# What does a minibinder need to fit the Gordonia DUF1877 protein?

A tryptophan stands out at this site on the DUF1877 domain-containing protein from Gordonia. It sits in a helix and shares the surface with hydrophobic strand residues and loops rich in acidic side chains.

The target sequence is: MGLLAVYLGVPPDADERLGDLDPDGVVDFVEGLLEGGAPSVDVDKAWDGLHFLLTGTSASTPIEDDALSEAVVGVYEFESDDFLGLTPTADLPRVIAALEAVDIDARLSSADFSAFHAAELYPNIWTDDRAALESMLRAAFGDLLAVHRLCLADGLDLLVSIY

The starting minibinder, 87 residues long, is: GYTPRERYYPLIIRIKIYYYAEAGDEFGRFLRRLIEEVKGFRGLLRRLRDLRREDPERFEELLRRVRLTDEEIEFIKREIERLEREQ

Predicted structure:
């Protein structure tokens, strides 16, 4: 149980339906896509730490025009009660290029998890065993890159929801 | 709709509550029971509404312990009252 970030591939024409979405309709909308079989990746609770690892800030403060921040929270954000971000197909090549330029092993080896703890990143785990934290973040990074690549290959937009 | 200042309050409030719910202490265990099976901000509001009805002192204590600002607390109270009017 917790705040989980799920990344979903959607047809590019879904933007019109998203634009008509009531502010409190995100959960039902995303659950419907998942029940309908939308390709998806769940990075679990790792999203805040992954954002901090990649950008030096919490995901609660997205960085406009930063491709690594956009990789985690999307290029565009919808006005809604629950977080919903979007990366259009057209933006996927540049976001993927930014992710591919990251040396994830070097980032993890130099990470200072006491700084993650001091920043009060969600979840409250950053004093846990270092090997476990690295394994979690490495897996989340790999899943994030893989879902971006899948969306590009299939001509899909990428949604990210946190609820 | 929310004001521009309030746009992120639903997410910020959830992050703050869920952060303390991950702790291994008694307060964390209480929060985990409170948010069990909650999905989305409206779900959290319903649980907070119920807590306020059942134990108003515990409700006020919770809001301070998770370090919500006065503005965030007033937002929650207003949204709970709006929720009650809809029912």

All structures and outcomes here are computed predictions, and none has been tested at the bench.

## The main helix and the end of helix 2

The binder initially meets the target mostly through helix 1. Each swap is made in the binder, and each variant is compared with the best design so far.

After Glu36→Trp, the predicted affinity is about the same. This loop position only grazes target Met1 with either side chain, so the large ring apparently finds nothing extra to grip. Glu36 stays.

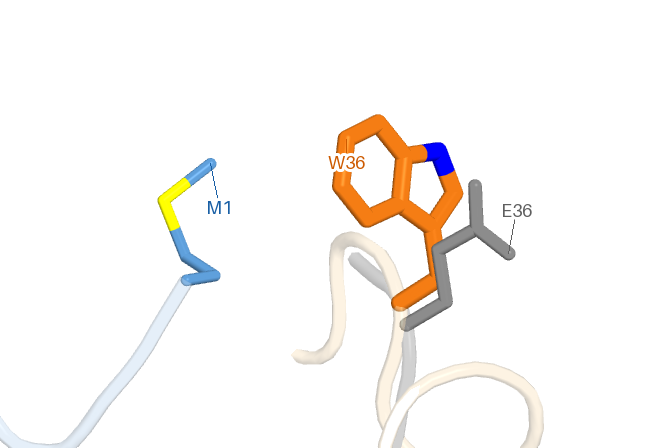
Glu36→Trp near target Met1, with the old side chain in gray, the new one in orange and the target in blue. In every panel, a dashed line is a polar contact in that particular model; the description keeps to bonds found in a majority of the models.

Following Arg14→Ile, the modelled complex shows severely impaired binding. In helix 1, the arginine forms a salt bridge with target Asp82, lies against target Leu3 and Tyr163, and hydrogen-bonds to the Tyr163 backbone. Isoleucine cannot make those polar links, which may be why the variant has no reliable placement on the target. Arg14 stays.

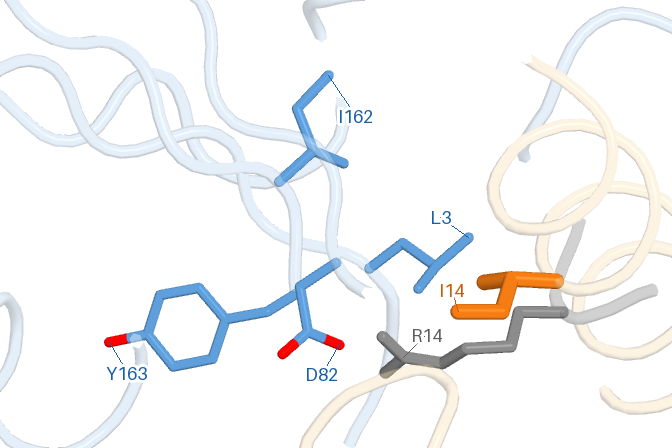
Arg14→Ile with target Leu3, Asp82, Ile162 and Tyr163.

Per the model, Glu22→Pro probably lowers affinity sharply. The glutamate, also in helix 1, pairs with target Lys45, hydrogen-bonds to target Tyr122 and rests on Pro123 next door. With proline, the binding arrangement becomes uncertain. Losing the carboxylate is a likely cause, and proline may also distort the helix, so the swap is a poor fit and is dropped.

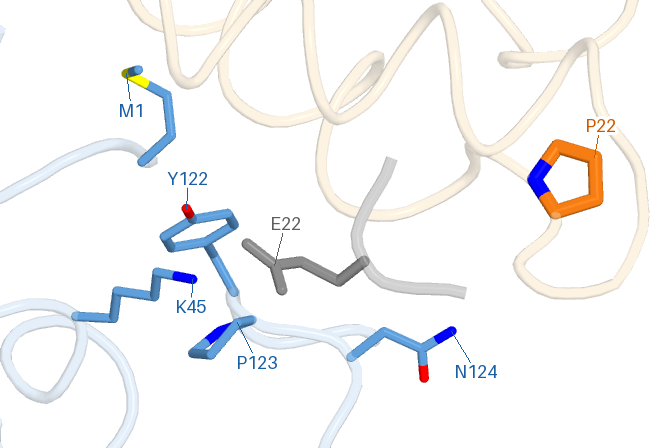
Glu22→Pro, overlaid on the earlier design's pose, with target Lys45, Tyr122 and Pro123.

After Ile12→Ala, the predicted affinity is higher. The isoleucine in helix 1 has no consistent target contact, and alanine only brushes target Ser60. Elsewhere, binder Leu11 now meets target Trp47, and binder Tyr2 trades its hydrogen bond to target Asp81 for contacts with Glu79. The backbone of binder Phe41 loses its bond to target Asp82. Perhaps the smaller side chain lets the helix settle differently. This becomes the best design so far.

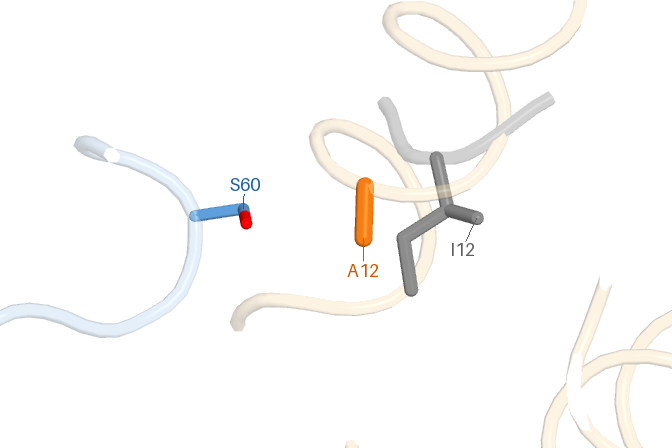
Ile12→Ala beside target Ser60.

Following Arg14→Val, the complex is predicted to bind less well. Valine still touches target Leu3, but the salt bridge to target Asp82 goes, as does the packing of binder Leu11 against target Trp47. Hydrophobic contact alone seems insufficient here, and arginine is retained.

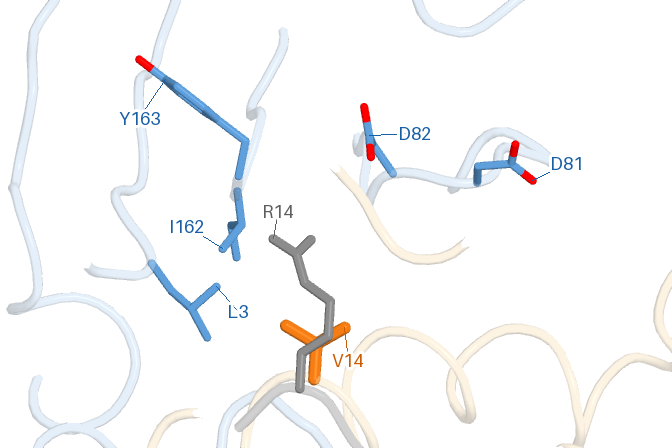
Arg14→Val with target Leu3, Asp81, Asp82 and Tyr163.

Per the model, Ile35→Leu probably boosts affinity. Isoleucine in helix 2 leans on target Met1, whereas leucine makes no lasting contact with the target. Binder Phe41 also stops packing against target Asp81, so the contacts do not explain the gain. The best design so far now carries Ile12→Ala + Ile35→Leu.

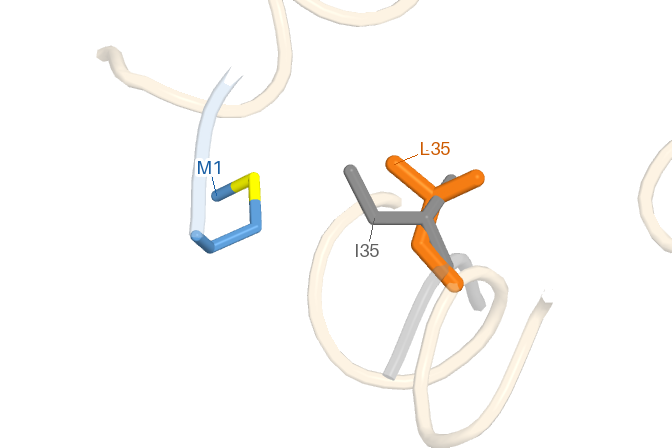
Ile35→Leu near target Met1.

## Helix 1, from the target's Tyr122 loop to its Trp47 patch

After Glu22→Val, the computed affinity is much lower. Valine reaches target Asn124 but gives up the salt bridge to target Lys45 and the hydrogen bond to target Tyr122. Binder Tyr19 also comes off target Pro123. A nonpolar side chain seems ill suited to partners that offer charge and hydrogen bonds, and it is not kept.

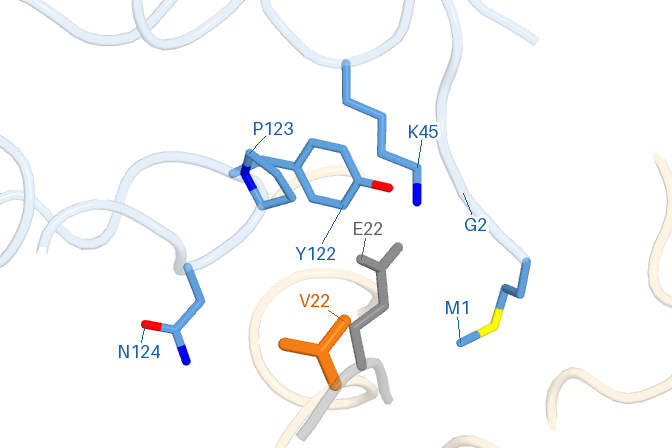
Glu22→Val with target Lys45, Tyr122, Pro123 and Asn124.

Following Glu22→Ser, the modelled complex shows impaired binding. Serine only skims target Asn124, leaving target Lys45 and Tyr122 without their glutamate partner, and binder Tyr19 loses its hydrogen bond to Asn124. Polarity without charge or reach appears inadequate, so Glu22 stays.

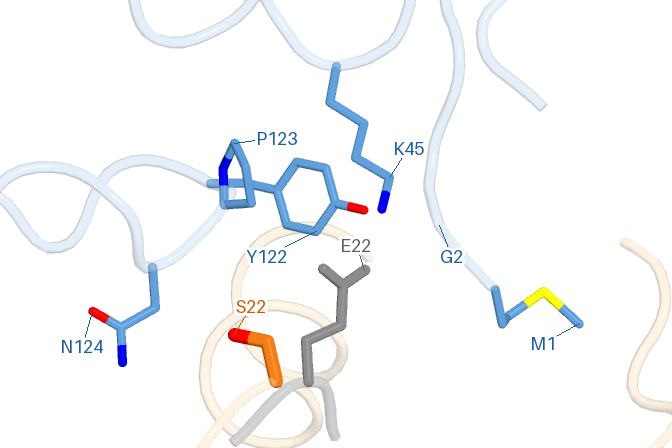
Glu22→Ser with target Lys45, Tyr122 and Asn124.

Per the model, Leu11→Ile probably lowers affinity. Leucine nestles among target Trp47, Phe83 and Ile162, while isoleucine holds on to Phe83 alone. Binder Arg7 gains a salt bridge to target Glu79 as binder Tyr2 lets go of that residue. Leucine and isoleucine are isomers, so shape is the likely issue: branching next to the backbone seems to cover this patch less well. Leu11 stays.

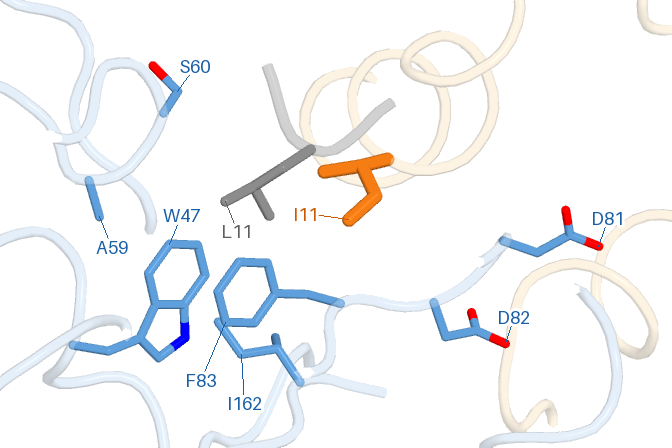
Leu11→Ile with target Trp47, Phe83 and Ile162.

After Tyr19→His, the expected affinity is far lower. Tyrosine lies along the target loop formed by Glu120, Leu121, Pro123 and Asn124, and hydrogen-bonds to Asn124. Histidine still touches Glu120 and Asn124, but its hydrogen bond goes to the Glu120 backbone, and it misses Leu121 and Pro123. The smaller, more polar ring probably covers too little of this loop. The swap is discarded.

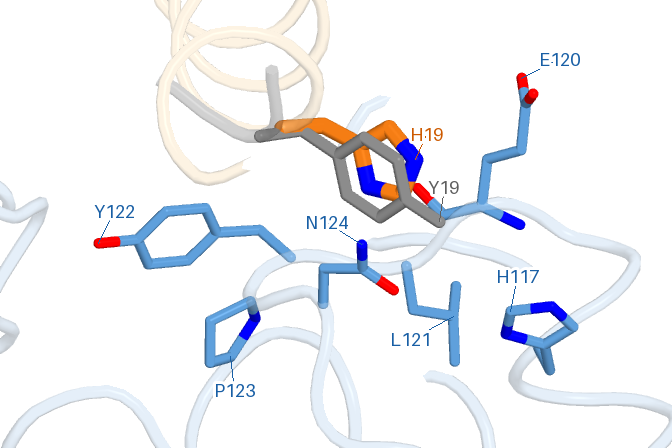
Tyr19→His with target Glu120, Leu121, Pro123 and Asn124.

## Around target Asp81 and Lys45

Following Lys39→Leu, the complex shows weaker predicted binding. Either residue at this loop position makes only glancing contact with target Asp81. Farther off, binder Tyr2 loses its backbone hydrogen bond to target Glu79, and binder Leu11 leaves target Trp47. The effect may be indirect, since the local contacts give no explanation. Lys39 stays.

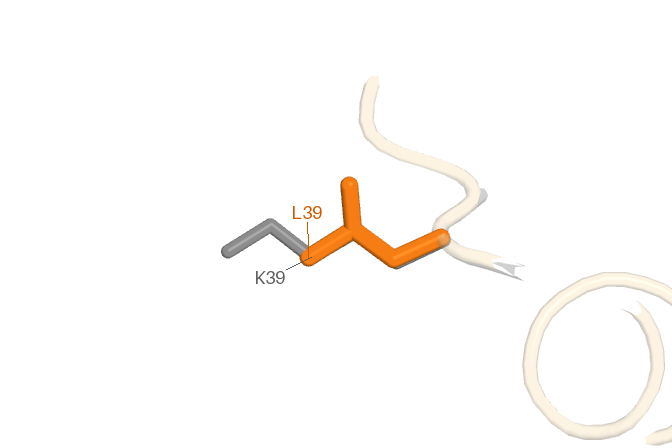
Lys39→Leu, with no target residue near enough to be drawn.

Per the model, Glu22→Asp probably reduces affinity. Aspartate preserves the salt bridge to target Lys45 but neither touches nor hydrogen-bonds to target Tyr122. Binder Tyr2 and Arg7 also rearrange their contacts around target Glu79. Glutamate's extra methylene apparently lets it serve Lys45 and Tyr122 together, and it remains in place.

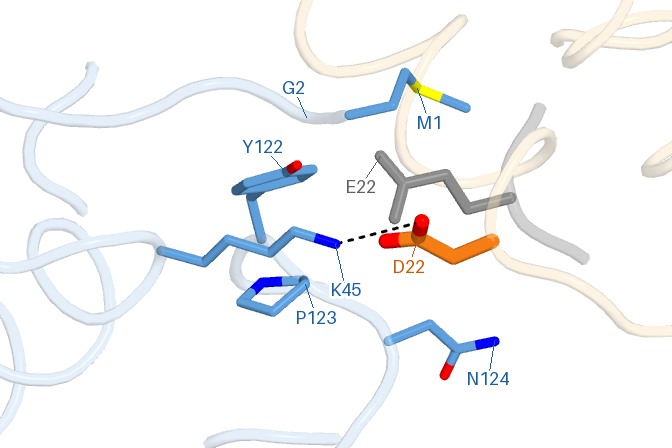
Glu22→Asp with target Lys45, Tyr122 and Pro123.

## The start of helix 3 and the target's Asp81–Asp82 loop

After Phe41→Arg, the predicted affinity is lower. In helix 3, Phe41 uses its backbone to hydrogen-bond with target Asp81, including that residue's own backbone. Arginine hardly meets Asp81 despite the complementary charge, and binder Leu11 loses target Trp47. Phenylalanine may help hold the backbone in position, and it is retained.

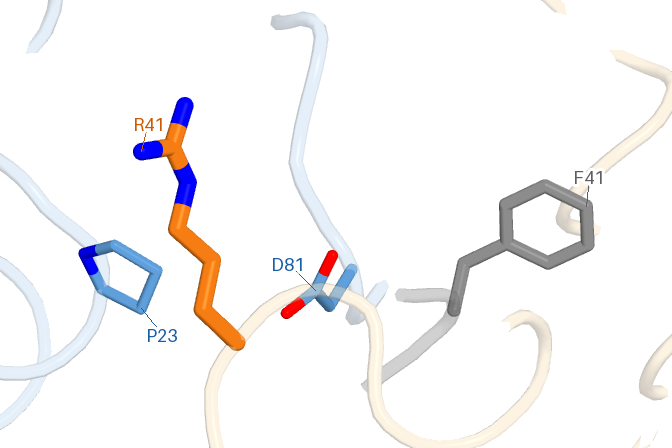
Phe41→Arg, with the old binder overlaid on the new pose, near target Pro23 and Asp81.

Following Gly40→Arg, the modelled complex shows greatly impaired binding. The loop glycine sits lightly against target Asp81 and Asp82, whereas arginine reaches target Pro23 and forms a salt bridge with target Asp24. Meanwhile, the backbone-to-backbone bond between binder Phe41 and target Asp81 breaks, and binder Tyr18 and Arg32 lose target Met1. Glycine may permit a loop shape worth more than the new ion pair. Gly40 stays.

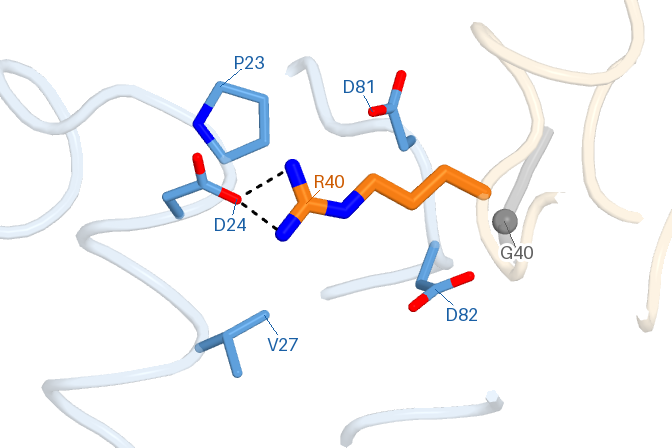
Gly40→Arg with target Pro23, Asp24, Asp81 and Asp82.

Per the model, Arg14→Ser probably weakens affinity. From helix 1, serine still contacts target Leu3 but forms no salt bridge with target Asp82. Binder Tyr8 and Leu11 lose target Phe83 and Trp47, respectively, and a new salt bridge from binder Lys39 to target Glu31 does not make up the difference. As with isoleucine and valine, the missing reach and charge are the likely cause. Arg14 stays.

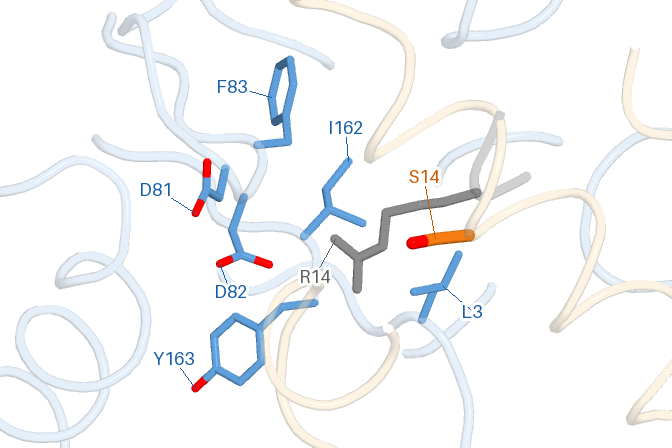
Arg14→Ser with target Leu3, Asp82, Phe83 and Tyr163.

## The interface as a whole

The best design overall carries Ile12→Ala + Ile35→Leu. It is predicted to bind far better than the starting design, and its interface is modelled with confidence.

Its sequence is: GYTPRERYYPLAIRIKIYYYAEAGDEFGRFLRRLLEEVKGFRGLLRRLRDLRREDPERFEELLRRVRLTDEEIEFIKREIERLEREQ

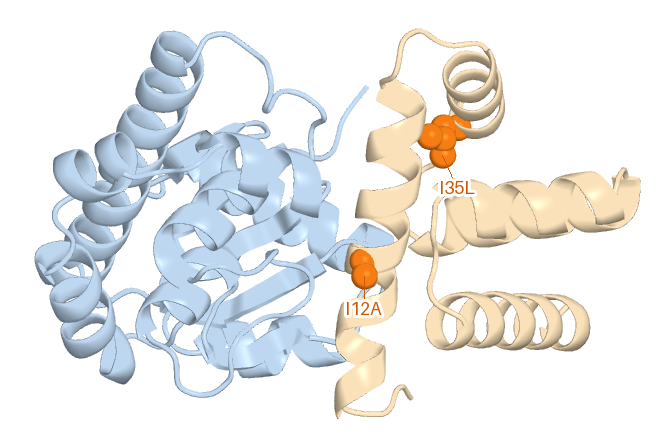
The whole final complex, with the target in pale blue, the binder in pale orange and the side chains from Ile12→Ala + Ile35→Leu as orange spheres.

The predictions favor a binder whose first helix combines well-fitted hydrophobic side chains with long charged ones. Leucine at 11 spans target Trp47, Phe83 and Ile162, while tyrosine at 19 covers the target loop from Glu120 to Asn124. Arginine at 14 reaches target Asp82, and glutamate at 22 engages both Lys45 and Tyr122 on the target. Binder Tyr8, Ile15 and Tyr18 add packing, although no variant tests them.

At the edges, the predictions prefer alanine at 12 and leucine at 35 to isoleucine, even though neither makes much contact. They also favor keeping binder Lys39, Gly40 and Phe41, a stretch that meets target Asp81 mainly through backbone hydrogen bonds. What they argue against is shortening or neutralizing the charged side chains at 14 and 22, moving the branch point at 11, shrinking the ring at 19, or placing arginine at 40 or 41 just because the nearby target surface is acidic.